Side-chain substitutions in a nanobody against a bacterial DUF3718 protein

Target, a bacterial DUF3718 domain-containing protein: MKIQHAFAALTLGCLSLGATAAMSPDVENKLIAVCKTGLSDSQVQFLSTMKEHRINETRVFPRLVCNGETFYDFAVSNGSNRTAERIARYLPGKVTIKDLAMNHADEMLYVEFDK

Starting binder, a 126-residue nanobody: QVQLVESGGGLVQAGGSLRLSCAVSGRGLRPLATGWFRQAPGKEREFVATISASGKIKLYADSVKGRFTISRDTAKNMVFLQMNSLKIEDTALYYCAVAVVPYGPYRTDPDDYDYWGQGTQVTVSS

Predicted complex (target, then binder):
């Protein structure tokens, strides 16, 4: 009998799973730290977090989902409007996105955490 | 398998009200936004309203502000469009759509939405 989905597999460097439960704890913790920059509207926290964890904003921000919201929406929902404006700078334009396969079948970066 | 089912359309007199519902289902589906669009005969599909996953961010087309209200019931995975003070020009086929790809804040464009329902007809008569 299989255990729940939370026991689907060891989190080996599964190359193909993308947005499934294959994320390493170290990557998950970095992404949670990124999400948390959406809570305070602190530009210092935002910039230092991206530098400390060596975040590729262009690759991460379009794919990051914080507690069920896009990173952008998460920042807006928490009143972090300056942070939301910074996030928006890294989001691709709507015209070119649908022509690229890189943003659909691949992976969204889902993290859940306590605020 | 993703399914979006709209309901609540029908015939209503001008000045009346109607409530549309959108039920969203599908294994592994995580809607990041749900929107309503409409298309009148001979016209392009136009944005009506959108709501974020949390329900905290809502946007409306200027033509419906103050008359329409979008809301969601997260427990039931449903989104609603309450339409008040309906006008003849609100006559259209109304579509529910969900976005599952978080490209930016641009949720007023049909191209930002990945899955679409079949639509429900709203007809406003004088």
């Amino acid at each position: 009998m299989k255990i729940q989905h939370a026991f689907a597999a060891l989190t080996l460097g599964c190359l193909s799973l993308g947005a499934t439960a294959a994320m390493s704890p170290d990557v998950e913790n970095k992404l949670i730290a990124v999400c948390k920059t959406g809570l305070s509207d602190s530009q210092v926290q935002f910039l230092s977090t991206m530098k400390e964890h060596r975040i590729n904003e262009t690759r991460v921000f379009p794919r990051l989902v914080c507690n069920g919201e896009t990173f952008y929406d998460f920042a807006v929902s928490n009143g972090s409007n300056r942070t939301a404006e910074r996030i928006a700078r890294y989001l691709p334009g709507k015209v070119t996105i649908k022509d690229l396969a890189m943003n659909h079948a691949d992976e969204m970066l889902y993290v859940e955490f306590d605020k | 398998q993703v399914q979006l089912v709209e309901s609540g359309g029908g015939l209503v007199q001008a000045g009346g009200s109607l409530r549309l519902s959108c039920a969203v289902s599908g294994r592994g589906l995580r809607p990041l936004a749900t929107g309503w669009f409409r298309q009148a005969p001979g016209k392009e599909r136009e944005f009506v309203a959108t709501i974020s996953a949390s329900g905290k961010i809502k946007l409306y087309a200027d033509s419906v502000k103050g008359r329409f209200t979008i809301s969601r019931d997260t427990a039931k995975n449903m989104v609603f469009l309450q339409m008040n003070s309906l006008k003849i020009e609100d006559t259209a086929l109304y579509y529910c759509a969900v976005a599952v790809v978080p490209y930016g804040p641009y949720r007023t464009d049909p191209d930002d939405y990945d899955y679409w329902g079949q639509g429900t007809q709203v007809t406003v008569s004088s």

The site combines a target helix bearing Tyr72, Asp73, Val76 and Ser77 with strand residues Val65 and Tyr110 and neighboring loops. At the start, the binder's CDR1 lies against the strand residues, CDR2 meets the helix and target Glu69, and CDR3 reaches both helix and loops. Numbering is sequential along each chain and follows no antibody scheme. All structures and binding changes described here are computed predictions, not observations.

The first candidate carries Ile57→Val in CDR2 and is predicted to be a better binder than the starting design. Valine covers target Asp73 and Val76 as isoleucine does, while binder Ser52 gains contact with target Asp73. The shorter side chain may let the loop settle closer to the helix. This becomes the best design so far.

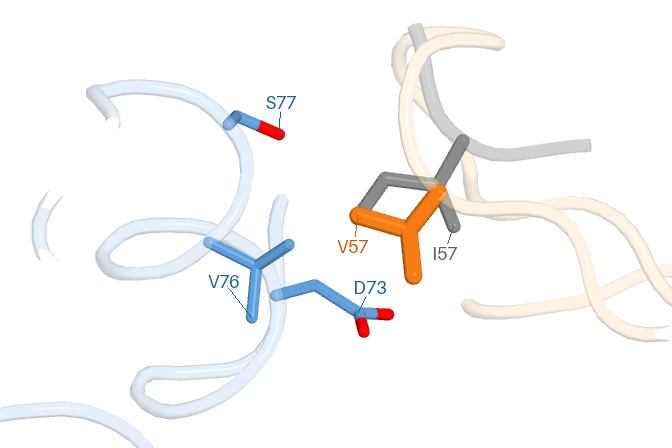
Ile57→Val near target Asp73, Val76 and Ser77, with the old side chain in gray, the new one in orange and target residues in blue. In every panel, a dashed line is a polar contact in that particular model; the description keeps to bonds found in a majority of the models.

The modelled effect of Ser52→Asp in CDR2 is to weaken binding greatly. Serine rests against target Asp73, whereas the variant has no reliable placement on the target. A carboxylate here would probably be repelled by target Asp73 and nearby Glu69. The substitution is dropped.

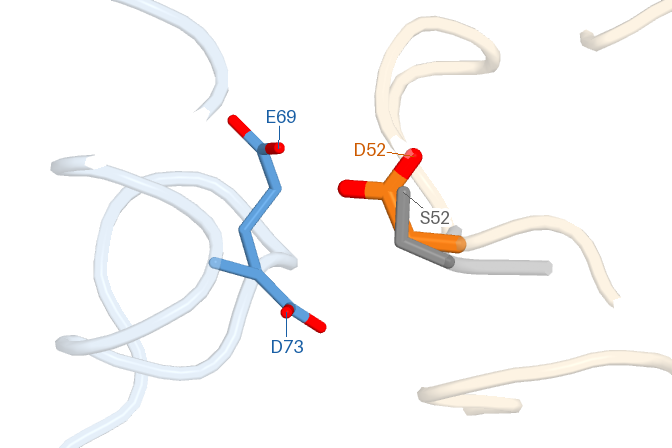
Ser52→Asp with target Glu69 and Asp73.

Leu32→Ile in CDR1 with Asp111→Arg in CDR3 probably gives a worse binder, according to the prediction. Leucine spans target Val65 and Thr70, but isoleucine, which branches nearer the backbone, keeps only Thr70. Arginine gives up a backbone hydrogen bond to target Lys98 and merely grazes target Val95. Either loss could matter, and neither substitution is kept.

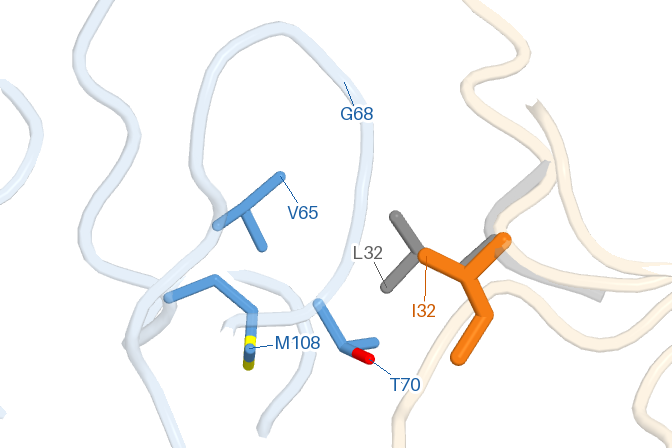
Leu32→Ile with target Val65, Gly68, Thr70 and Met108.

When Ala53→Thr in CDR2 is combined with Asp111→Thr, predicted binding goes down. Position 53 only brushes target Gly68 with either side chain, while Thr111 loses the hydrogen bond to target Lys98 and finds no lasting partner. That loss may contribute, but it is not isolated. The best design so far stands.

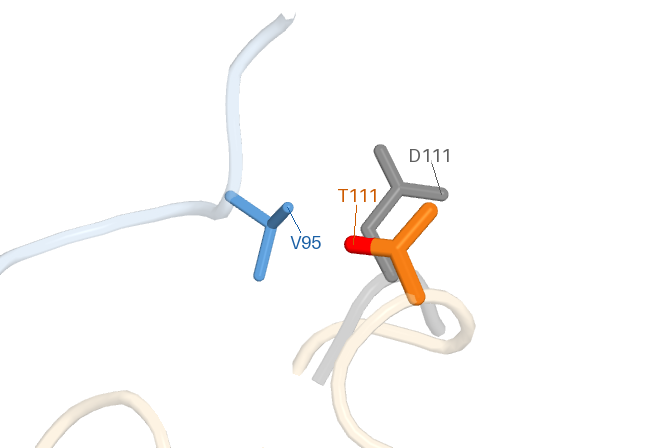
Asp111→Thr with target Val95.

With Pro102→Ile and Tyr103→Phe in CDR3, computed affinity rises sharply. Proline lies against target Thr70 and Met108, and isoleucine touches these and Pro62 only lightly. Phenylalanine trades tyrosine's contact with target Lys98 and hydrogen bond to target Asn103 for packing against target Pro62, Arg63, Pro92 and Met108. Binder Leu32 also reaches target Met108, although binder Asp111 loses its hydrogen bond. Better burial of this largely nonpolar patch is a plausible explanation, but the credit belongs to the pair. Both substitutions are carried forward.

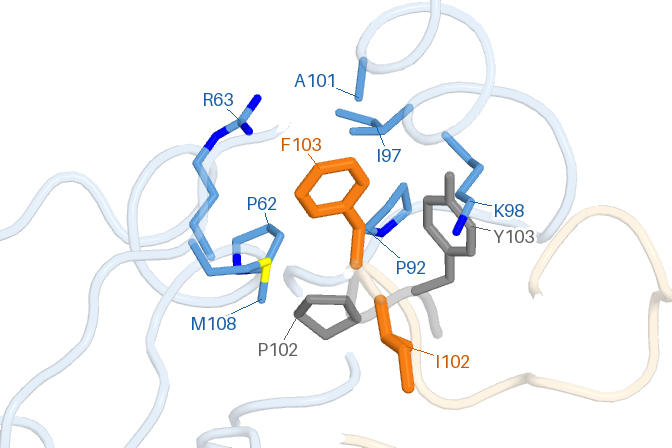
Pro102→Ile and Tyr103→Phe with target residues including Pro62, Arg63, Pro92, Lys98 and Met108.

Leu32→Arg with Ser52→Gln is predicted to make the nanobody bind much worse. Leucine sits among target Val65, Thr70 and Met108, and serine against target Asp73; the variant yields no dependable complex. A charge in the nonpolar patch or extra bulk beside the helix could be responsible. Both are discarded.

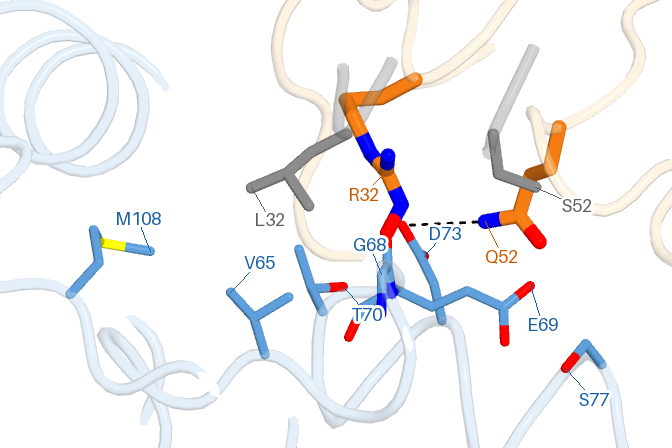
Leu32→Arg and Ser52→Gln with target residues including Val65, Thr70, Asp73 and Met108.

Val101→Ala, Phe103→Arg and Asp111→Glu, all in CDR3, together give essentially no change in predicted binding. Position 101 moves from target Met108 to target Asn103 and His104. Arginine leaves the phenylalanine's patch, lies against target Met102 and hydrogen-bonds to the backbone of target Asn103, while glutamate skims target Lys98 and Met102. Binder Ile102 packs more firmly on target Pro62 and Arg63, so gains may offset losses. The set is not adopted.

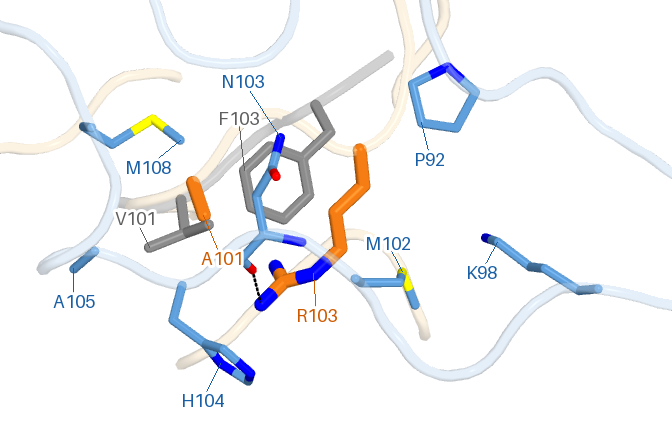
Val101→Ala and Phe103→Arg with target residues including Pro92, Met102, Asn103, His104 and Met108.

What Lys56→Met in CDR2 does to modelled binding is leave it about as it is. Both side chains rest on target Ser77, which suggests that this contact does not need the positive charge. Lysine is retained.

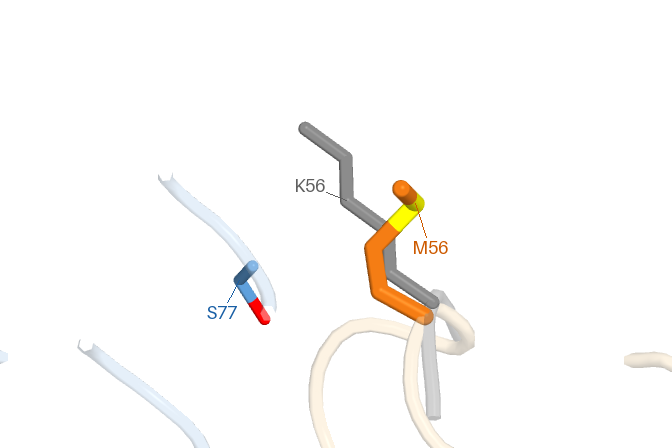
Lys56→Met with target Ser77.

Arg30→Ile in CDR1 is expected to give a worse binder. Both residues contact target Tyr110, but the variant loses a hydrogen bond from binder Ser54 to target Ser77, despite new CDR3 contacts with target His104 and Glu107. Arginine's long side chain and flat, charged tip may suit the aromatic ring better than a short branched group does. Arginine stays.

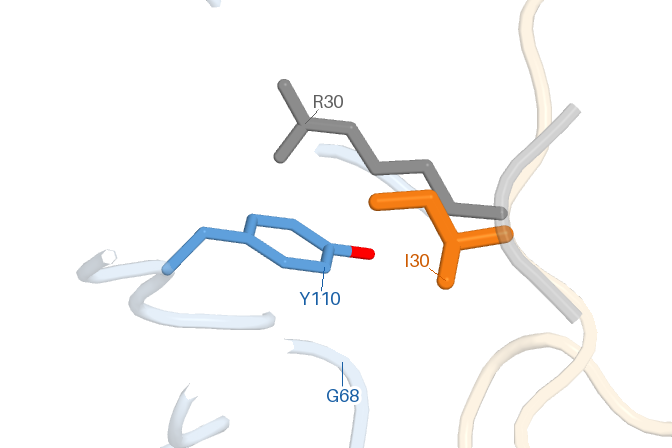
Arg30→Ile with target Gly68 and Tyr110.

If Lys56→Met is paired with Tyr106→His in CDR3, computed binding stays roughly level. Methionine again keeps the contact with target Ser77, and neither residue at position 106 engages the target steadily. The best design so far is unchanged.

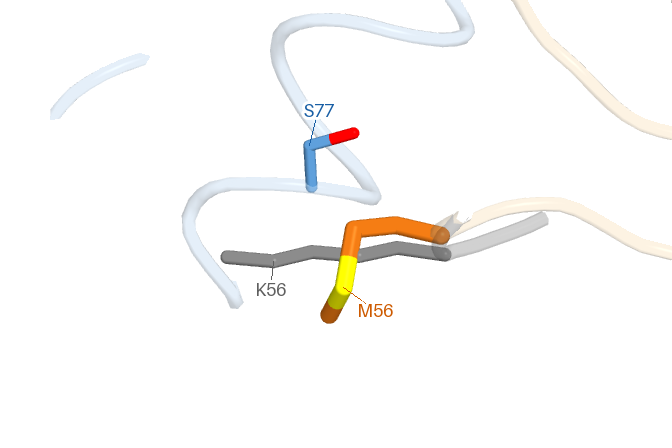
Lys56→Met with target Ser77.

For Arg30→Ser with Thr108→Phe in CDR3, predicted affinity falls steeply. Serine no longer reaches target Tyr110, and position 108 has no persistent contact before or after. The result is consistent with a need for arginine at position 30, although the phenylalanine could also disturb CDR3. Neither is kept.

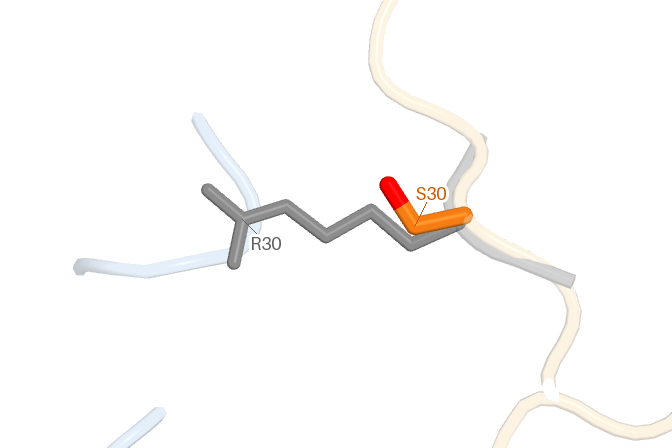
Arg30→Ser, with the old binder laid onto the new pose and no target residue close enough to be drawn.

Arg30→Thr, Ser54→Ile and Arg107→Leu, one in each CDR, make the nanobody bind far worse in the prediction. The original residues supply, respectively, the contact with target Tyr110, hydrogen bonds to target Glu69 and Ser77, and a salt bridge to target Asp73. No trustworthy pose emerges for the variant, so the damage cannot be assigned to one site. All three are dropped.

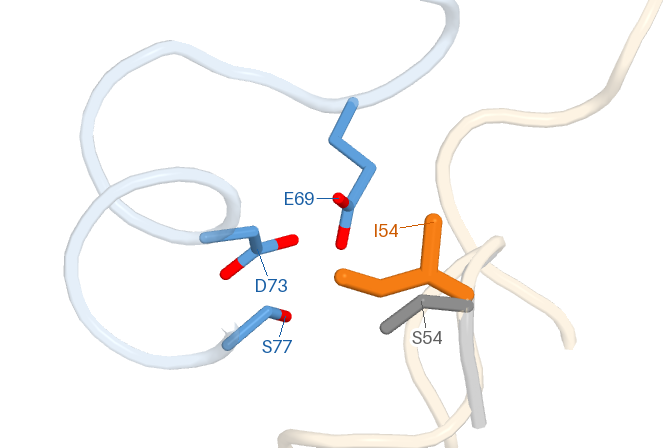
Ser54→Ile, with the variant laid onto the earlier design's pose, near target Glu69, Asp73 and Ser77.

Phe103→Arg, Arg107→Tyr and Asp111→Glu together give a better predicted binder. Arg103 exchanges the phenylalanine's packing for a light touch on target Pro92 and Gly93. Tyr107 gives up the salt bridge to target Asp73 and just reaches target Thr70, and position 111 remains without a steady partner. The pose shifts: binder Val101 gains target His104 and Ala105, binder Leu32 leaves target Met108, and binder Lys56 approaches the like charge of target Lys115. These contacts do not readily explain the gain. The substitutions at 103 and 111 were neutral alongside Val101→Ala, which hints at a role for Tyr107 or Val101 without isolating either. This is now the best design so far.

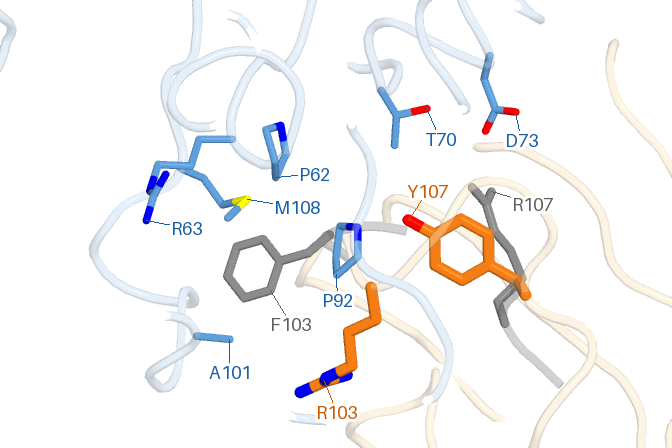
Phe103→Arg and Arg107→Tyr with target residues including Pro62, Thr70, Asp73, Pro92 and Met108.

The computed effect of Ile102→Trp with Tyr106→Ile is a severe weakening of binding. Ile102 now nestles among target Pro62, Arg63, Thr70 and Met108, and Tyr106 grazes target Tyr72; the variant cannot be placed with confidence. Tryptophan may be too large for that space, though the change at 106 could also alter the loop. The pair is discarded.

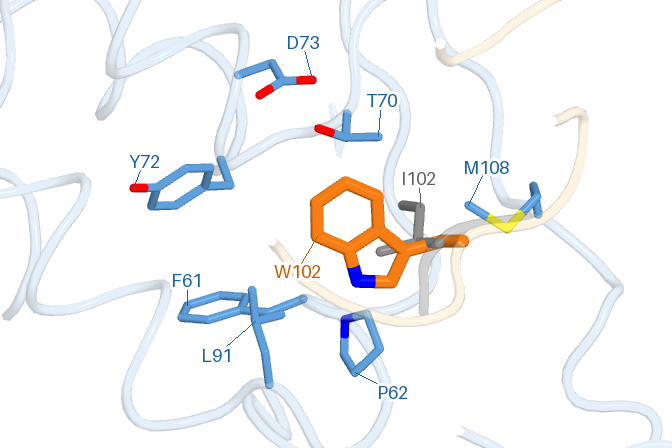
Ile102→Trp with target residues including Phe61, Pro62, Thr70, Tyr72 and Met108.

Lys56→Asn with Val57→Lys is predicted to be a roughly neutral change. Asparagine adds a hydrogen bond to target Ser77 and removes the positive charge near target Lys115. Lys57 keeps valine's contacts with target Asp73 and Val76 and adds a salt bridge to Asp73, but binder Ser52 loses its contact there. The cost of shedding water may cancel the new polar interactions. Neither substitution is adopted.

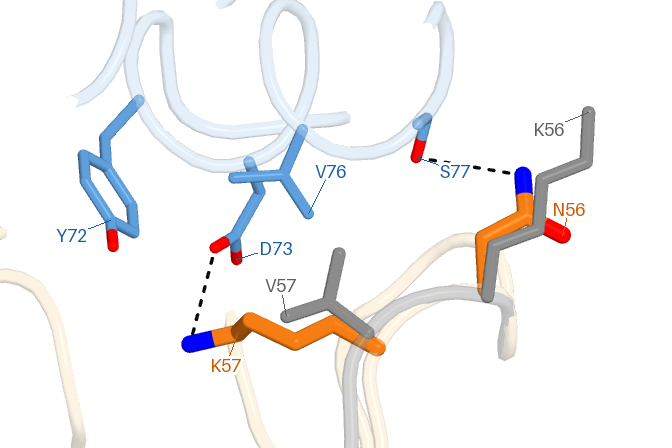
Lys56→Asn and Val57→Lys with target Tyr72, Asp73, Val76 and Ser77.

The best design overall differs from the start by Ile57→Val, Pro102→Ile, Tyr103→Arg, Arg107→Tyr and Asp111→Glu. It is predicted to bind far better than the starting nanobody, with a confidently modelled interface.

Final sequence: QVQLVESGGGLVQAGGSLRLSCAVSGRGLRPLATGWFRQAPGKEREFVATISASGKVKLYADSVKGRFTISRDTAKNMVFLQMNSLKIEDTALYYCAVAVVIRGPYYTDPEDYDYWGQGTQVTVSS

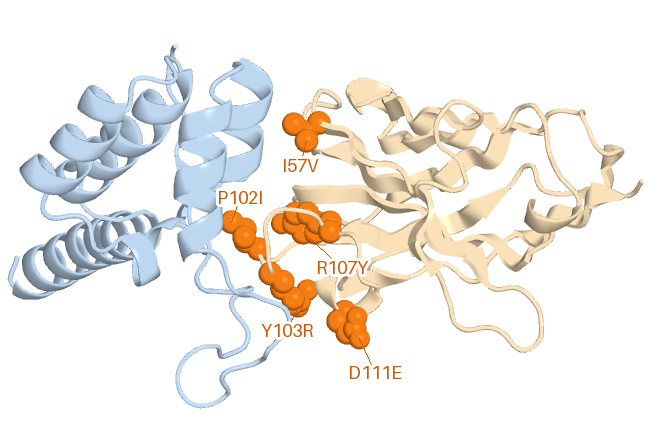
The whole final complex, with the target in pale blue, the binder in pale orange and side chains that differ from the start as orange spheres.

Against this target, the predictions favor an interface spread over all three CDRs. In CDR1 they favor arginine at 30 against target Tyr110 and leucine at 32 across target Val65 and Thr70. In CDR2 they favor a small, uncharged Ser52 beside target Asp73, Ser54 hydrogen-bonding to target Glu69 and Ser77, and valine over isoleucine at 57 against target Val76; position 56 tolerates lysine, methionine or asparagine. In CDR3 the best design relies on moderate-sized nonpolar residues: Val101 on target His104 and Ala105, Ile102 among target Pro62, Arg63, Thr70 and Met108, and Pro105 on target Tyr72, Ala88 and Leu91. Binder Arg103, Tyr107 and Glu111 are favored as a set, with little direct contact, and a salt bridge to target Asp73 appears dispensable. The predictions argue most directly against an acid at 52 and against replacing Arg30 with a shorter side chain. Less certainly, because these changes came in combinations, they also disfavor charge or β-branching at 32, added bulk at 52, a nonpolar residue at 54 and a large aromatic ring at 102.